Changing a two-helix minibinder against an Accumulibacter signal-transduction protein

The starting design is a 63-residue minibinder whose two helices lie against a mostly helical face of a signal-transduction protein from Candidatus Accumulibacter. Every structure here is computed, and every statement about binding is inferred from those models, not measured.

Target sequence, possibly a single domain: MELPQHPRIAPLTISSVLALNLPAVHGVTVAATVLEALAVMAKHDVGAVLVLDGERVAGIFCERDYARLALVGAGIADVTSVSQVMTTCAVFATPPQTVQSCLDLMNKKRLQHLPVLEDGKPLALLSMVDLLNETIAHYERISQAHALDQRIMFLQGTYSC

Starting design: QFSFSYQISKMMKLMDRIEEMLEARRARRAAGGEEEEEAEEEEEELEEALEELIELFRSFVSQ

Predicted structure:
């Protein structure tokens, strides 16, 4: 075990984010209609759900996927399978990965949501906004620690006489 | 949308710079490096970069 060089500041990982806030994971099956997925999203007040094929994550259905349908209110959502419009899940995060690397990946792949898997099992579905908010909190803590450190160094210099 | 991705890319670059400054700061302190005129400038630069990053993130997510 290595001692931290700066014991108050630790790297921000997905595991750290999950430890602070463990959201419930909501999903639908690949056979679900778009309407059913939207109902789950509305019931749980979430912007995305996992689309599951048995135990495997087949994809993600989110508000952007719904907007892409450019709906005219024709009732297509109650007959369209979620699997026809979902974002196929090609990428995921694992708990040891850093939030910064996940944000970079999401930005490069234009992903708004990122599933977190451990041993193939879904642990969470994190949004870009979730990770940005945690990043803000992380750097606020660093800034506060830096400001305190500078104040201590100033006081030590002032009283060394 | 285009602006969204571009803004995130700018924030990522600033995060990379801040992490480099934090790593350099940790290395100086671990090696027993003492305060110098250059170290004071680096501490001011770090403070400014942290403030800029936090402000960018807050502006971005407050919609």
């Amino acid at each position: 075990m290595e001692l931290p060089q700066h014991p108050r500041i630790a790297p921000l990982t997905i595991s750290s984010v999950l430890a602070l806030n463990l959201p419930a994971v909501h999903g639908v099956t690949v056979a679900a209609t778009v309407l059913e997925a939207l109902a789950v999203m509305a019931k749980h007040d979430v912007g995305a759900v996992l689309v599951l094929d048995g135990e495997r994550v087949a994809g993600i259905f989110c508000e952007r996927d719904y907007a892409r349908l450019a709906l005219v209110g024709a009732g297509i959502a109650d007959v369209t399978s979620v699997s026809q419009v979902m974002t196929t899940c090609a990428v995921f995060a694992t708990p040891p990965q850093t939030v910064q690397s996940c944000l970079d990946l999401m930005n490069k792949k234009r992903l708004q949501h990122l599933p977190v898997l451990e041993d193939g099992k879904p642990l969470a579905l994190l949004s870009m906004v979730d990770l940005l908010n945690e990043t803000i909190a992380h750097y606020e803590r660093i800034s506060q620690a830096h400001a305190l450190d500078q104040r201590i160094m100033f006081l030590q210099g002032t009283y060394s006489c | 949308q285009f602006s969204f991705s571009y803004q995130i890319s700018k924030m990522m670059k600033l995060m990379d710079r801040i992490e480099e400054m934090l790593e350099a700061r940790r290395a100086r302190r671990a090696a027993g490096g003492e305060e110098e005129e250059e170290a004071e400038e680096e501490e001011e630069e770090l403070e400014e970069a942290l403030e800029e990053l936090i402000e960018l993130f807050r502006s971005f997510v407050s919609q």

On the binder's first helix, S5, I8 and S9 gather around target N107, while M12 and M15 cover a patch including target L103 and T135. Farther along, I18 and E19 meet target Y139, and R25 and R29 form salt bridges with target D149. The second helix runs back from E43, beside target H146, to F57, F60 and V61 over target L132 and I136. Each round changes the parent sequence, meaning the best design so far.

1. In the I8H+R26Q variant, predicted recognition of the target is far poorer than in the parent sequence. No reliable bound arrangement emerges. Binder I8 rests against target N107, whereas R26 only grazes target Q5 and H6. Putting a polar ring in place of the better-seated isoleucine is the likelier problem, though the changes are not tested separately.

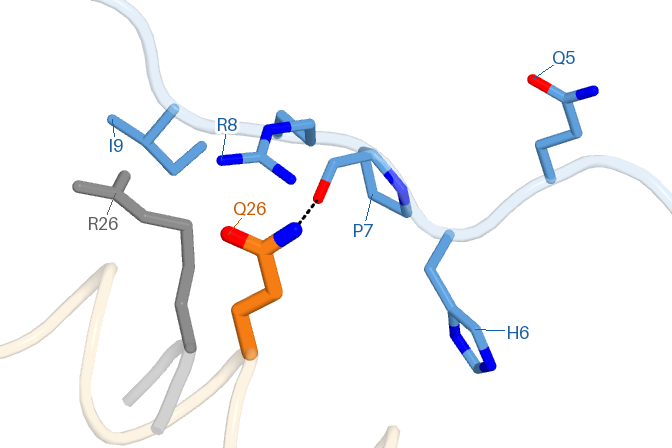
R26Q near target Q5, H6 and P7, with the old side chain gray, the new one orange and target residues blue. In every panel, a dashed line is a polar contact in that particular model; a bond that most other predictions lack is treated as absent in the text.

2. In the M15F+L50A+F57V variant, the modelled bond with the target is much weaker than in the parent sequence. The binder cannot be placed with confidence. In the parent, M15 lies against target Q100, T135 and Y139, L50 against I142 and S143, and F57 against T135 and I136. Stiffening one central side chain while shrinking the others plausibly spoils the fit.

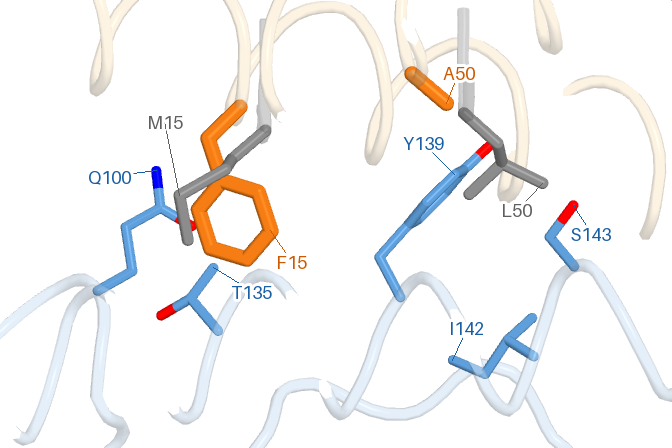
M15F and L50A with target Q100, T135, Y139, I142 and S143.

3. The E43N+F60W mutant is predicted to bind far less avidly than the parent sequence. Its position on the target is unresolved. Binder E43 normally hydrogen-bonds to target H146 and leans on Q150, and F60 covers target L132. Asparagine may be too short, or tryptophan too bulky.

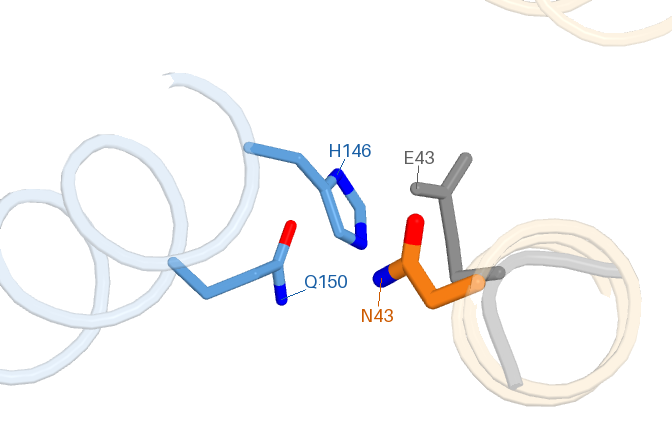
E43N beside target H146 and Q150.

4. Status of M12E+M15Q+L50M: predicted affinity greatly diminished versus the parent sequence. Again no trustworthy complex forms. Binder M12 sits on target L103 and D104, so glutamate would bring negative charge beside a hydrocarbon and another acid. Glutamine also makes position 15 more polar, and L50M alters the side chain facing target I142. Any of these could contribute.

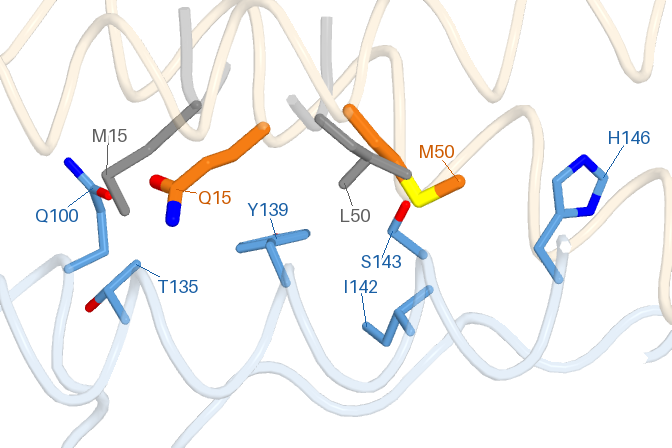
L50M and M15Q among target Q100, T135, Y139 and I142.

5. Change: D16Y+R29E. Expected effect on the binder's hold on the target: much looser. Y16 rests against target Q100 but lacks the hydrogen bond D16 makes there. E29 gives up the salt bridge to target D149, and the two acids may repel. Binder V61 also leaves target L132. The starting design remains the parent.

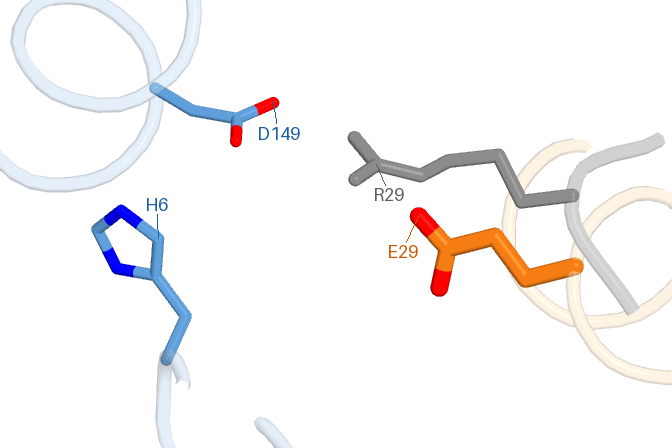
R29E with target H6 and D149.

6. In the E20D+E43Q variant, predicted recognition of the target is improved over the parent sequence. Position 20 makes no lasting contact in either form. At 43, glutamine trades the hydrogen bond to target H146 for bonds to the side chain and backbone of target S143, while still touching H146. Its amide can donate hydrogen bonds as well as accept them, which probably helps. The binder shifts, bringing M11 onto target L132 and M15 onto L103, although R25 loses its salt bridge. Both changes are carried forward.

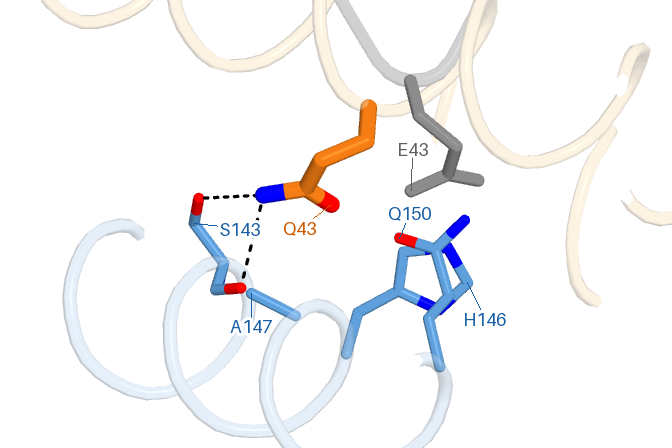
E43Q with target S143, H146, A147 and Q150, the old binder overlaid on the new pose.

7. In the E40P+L50V variant, the computed bond with the target is about as strong as in the parent sequence. Binder E40 only brushes target Q150, and proline loses that touch. V50 keeps target Y139 but lets go of E140, which binder I54 picks up. This compensation may explain the tolerance. Neither change is kept.

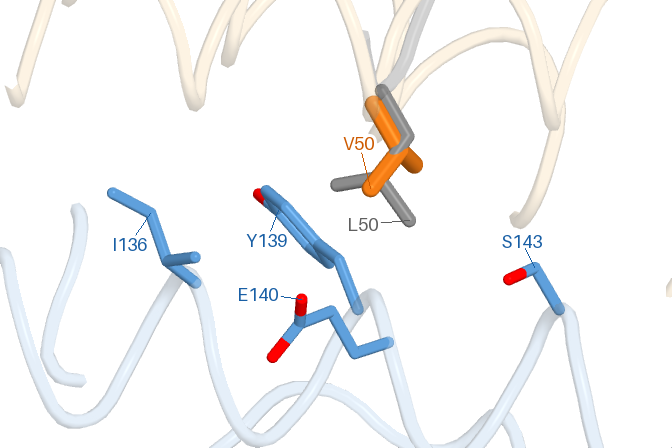
L50V near target I136, Y139, E140 and S143.

8. The F4Q+E19D+R25S mutant is expected to bind more avidly than the parent sequence. Q4 skims target N107 and Q112, where phenylalanine had no stable partner. D19 preserves the hydrogen bond to target Y139, and S25 the one to target H146. New hydrogen bonds join the backbones of binder S5 and M15 to target N107 and Y139 respectively, and binder R29 to the backbone of target H146. Shorter side chains may let the helix settle closer, but no change can be credited alone. All three enter the parent sequence.

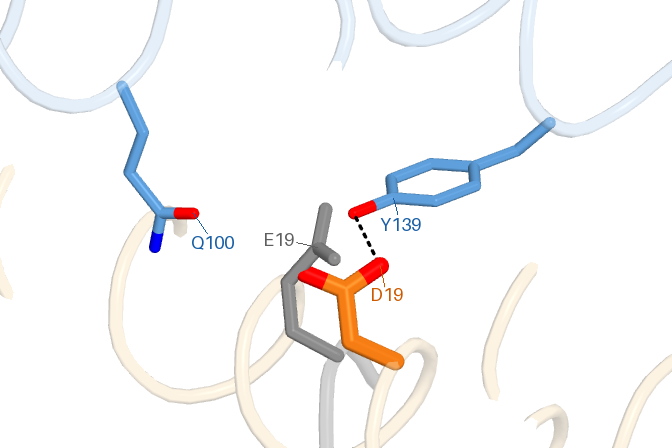
E19D beside target Q100 and Y139.

9. Status of I8M+M12L: predicted affinity diminished versus the parent sequence. M8 keeps target N107 and exchanges M128 for L103 and L132. L12 retains target L103 and D104 and adds Q100. Yet the binder moves: M11 leaves target L132, and M15 loses target L103 and its backbone bond to Y139. The local gains seem to come at the neighbours' expense.

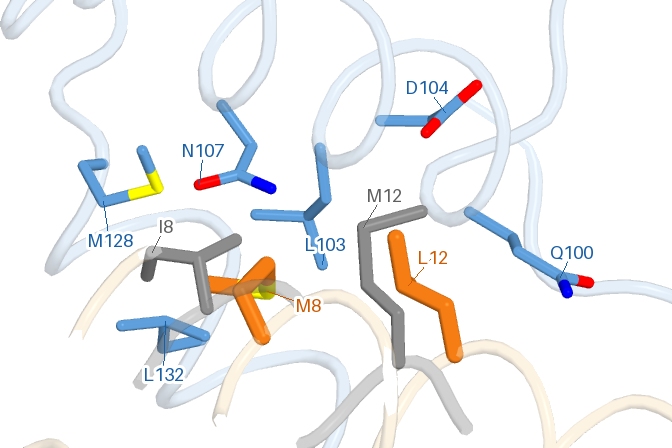
I8M and M12L among target L103, D104, N107, M128 and L132.

10. Change: Q4H+I8P+Q43E. Modelled effect on the binder's hold: far looser. H4 loses its light touch on the target, and P8 hardly reaches target D104 and N107. Proline disrupts helical backbones, which may be why binder S5 and S9 lose their hydrogen bonds to target N107. Restoring E43 also forfeits the bonds to target S143, so the binder shifts with both ends disturbed.

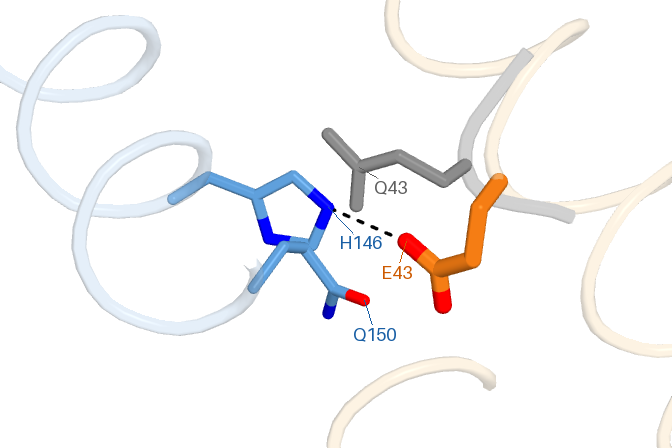
Q43E with target H146 and Q150, the old binder superposed on the new pose.

11. In the Q4E+E35G+L46N variant, predicted recognition is far poorer than in the parent sequence. E4 and the loop residue G35 lose marginal contacts, the latter with target F154. N46 abandons target S143 and merely grazes H146. Asparagine and glycine both favor helices less than the residues they replace, which could unsettle the hairpin. The pose moves, and the M11 and M15 contacts lost in round 9 disappear again.

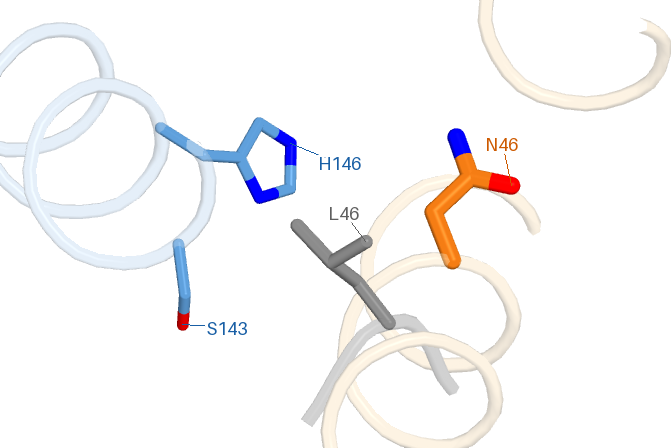
L46N beside target S143 and H146.

12. In the E34K+E36L+F57M variant, the modelled bond with the target is weaker than in the parent sequence. K34 loses a faint contact with target F154, while L36 stays against that ring. M57 retains target L132 and I136 but swaps V129 and N133 for T135. Binder M15 and D19 also lose some contact with target Y139, so the cost may lie away from the changed sites.

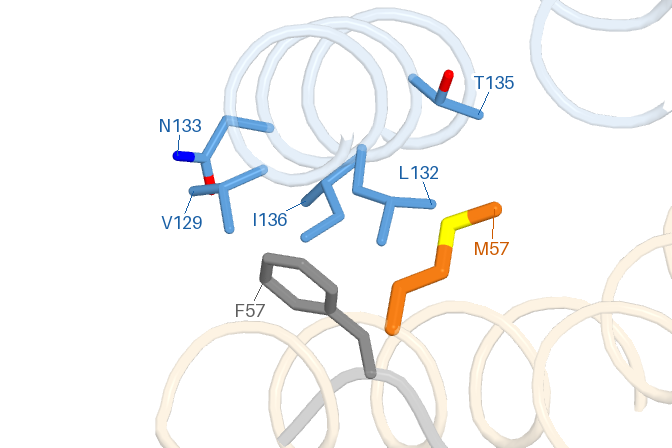
F57M with target V129, L132, N133, T135 and I136.

13. The E36L+E47Y+F57L mutant is predicted to bind much less avidly than the parent sequence. This time L36 loses target F154. Y47 leans on target H146, whereas glutamate only skirted S143, and L57 touches just target T135 and I136. The binder shifts, and S9 loses its bond to target N107. The bulky tyrosine may displace it, but this round and the previous one share E36L, so neither isolates position 57.

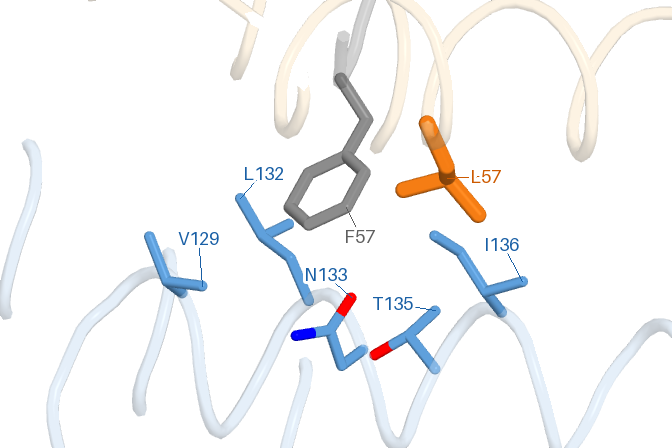
F57L near target V129, L132, N133, T135 and I136.

14. Status of S5L+I18Q+E35D: computed affinity sharply diminished versus the parent sequence. L5 keeps the backbone bond to target N107 and reaches R110, but has no hydroxyl for serine's side-chain bond. Q18 largely withdraws from target Y139, and D35 from target F154. The pose shifts, again costing M11 and M15 contacts. Both a polar anchor and nonpolar cover for the tyrosine are lost, and either may matter.

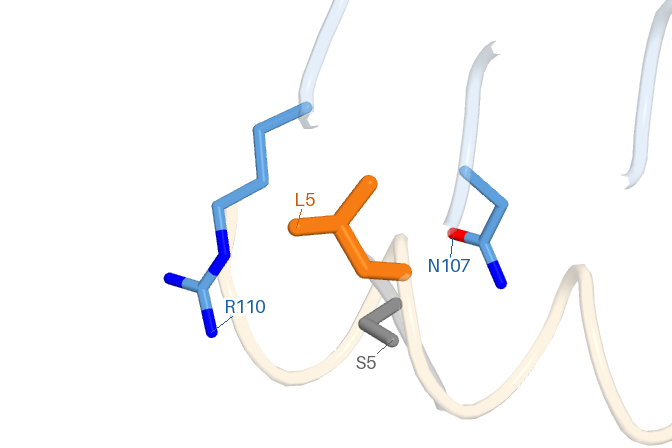
S5L beside target N107 and R110.

15. Change: R26I+F57Q. Predicted effect on the binder's hold: neither appreciably tighter nor looser. Position 26 moves from target H6 to I9. Q57 gives up target V129 and L132, but stays on I136 and hydrogen-bonds to N133. That bond may offset the missing ring, so this site apparently accepts a polar side chain. The parent sequence is retained.

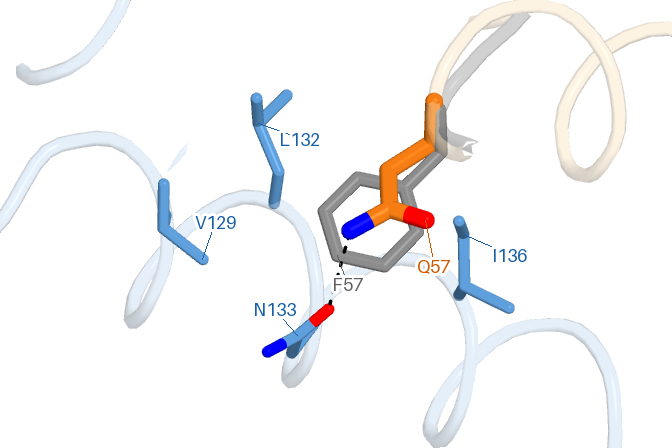
F57Q with target V129, L132, N133 and I136.

16. In the L22V+L46I variant, predicted recognition is roughly equal to that of the parent sequence. V22 keeps target I9 and I142 but no longer reaches Y139 or H146, and I46 only skims target S143 and H146. Binder E23 gains contact with target R8, and S25 lies against target H146. These gains may balance the losses; neither change is adopted.

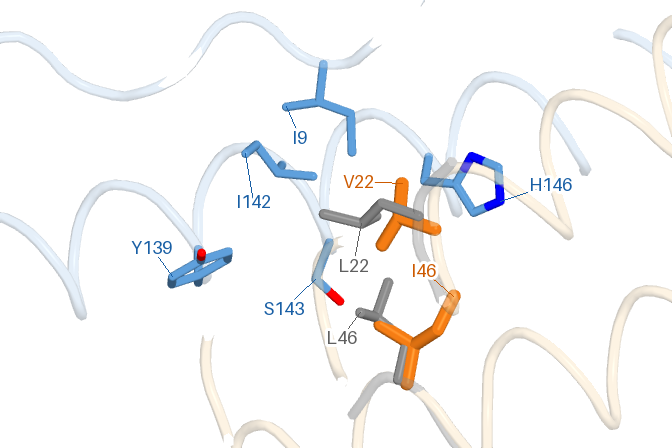
L22V and L46I among target I9, Y139, I142, S143 and H146.

17. In the R26M+E45A+F57N variant, the modelled bond with the target is about as strong as in the parent sequence. M26 exchanges target H6 for P7 and I9, and position 45 stays clear of the target. N57 hydrogen-bonds to target N133 and rests on I136, echoing glutamine and supporting the idea that an amide can stand in for the ring. The parent stays.

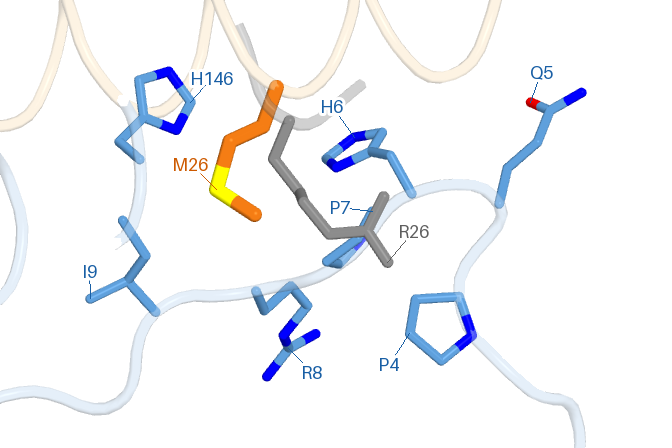
R26M near target H6, P7, R8, I9 and H146.

18. The I18L+V61Q mutant is expected to bind about as well as the parent sequence. Leucine preserves the nonpolar contact with target Y139 that glutamine largely lost. Q61 retains only a trace of valine's contact with target V129, and binder Q43 loses its bond to target H146, with no evident net cost. Neither change is kept.

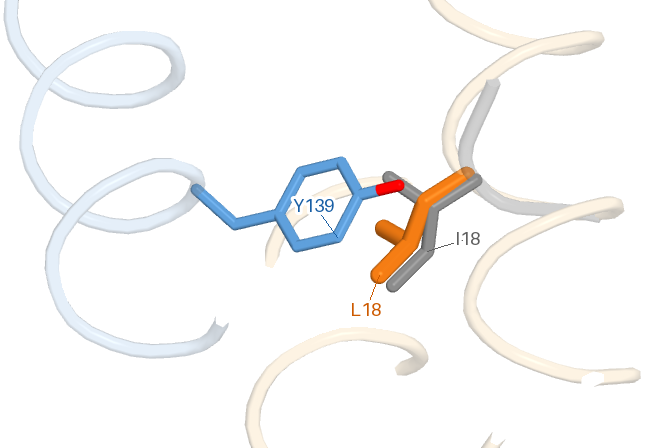
I18L against target Y139.

The best design is the round 8 sequence, carrying F4Q+E19D+E20D+R25S+E43Q. It is predicted to bind far better than the starting design, with a confidently modelled interface.

Final design: QFSQSYQISKMMKLMDRIDDMLEASRARRAAGGEEEEEAEEEQEELEEALEELIELFRSFVSQ

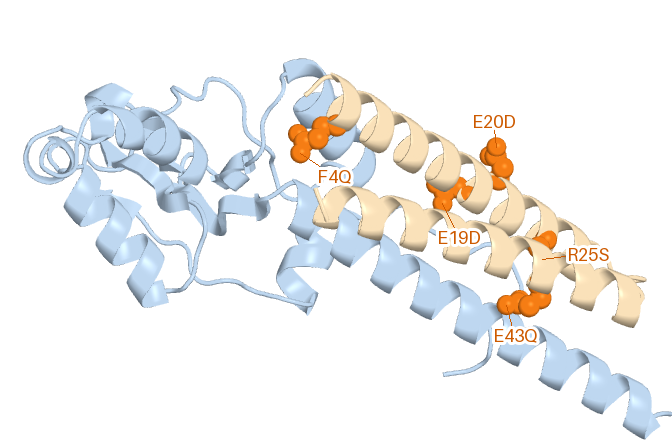
The whole final complex, with the target pale blue, the binder pale orange and side chains that differ from the start as orange spheres.

For this target, the predictions favor a nonpolar core flanked by hydrogen bonds, although changes always came in groups and individual preferences remain inferences. The core uses binder I8 and methionines 11, 12 and 15 over target L103, M128, L132 and T135. Target Y139 is central: it suits isoleucine or leucine at binder 18, leucine or valine at 50, and a hydrogen-bonding aspartate at 19.

Around that core, the models favor serines at binder 5 and 9 for target N107, aspartate at 16 for Q100, and S25 and R29 for H146. At 43 they favor glutamine, which reaches target S143. Binder 57 can cover target I136 with phenylalanine or with an amide that also bonds to N133, and positions 22, 26 and 61 show some latitude.

The predictions argue against proline at binder 8, polar replacements at 12, 15, 18 or 46, and acids facing target D104 or D149. They also discourage buying a new local contact with a shift that pulls binder M11 and M15 away from target L132 and L103.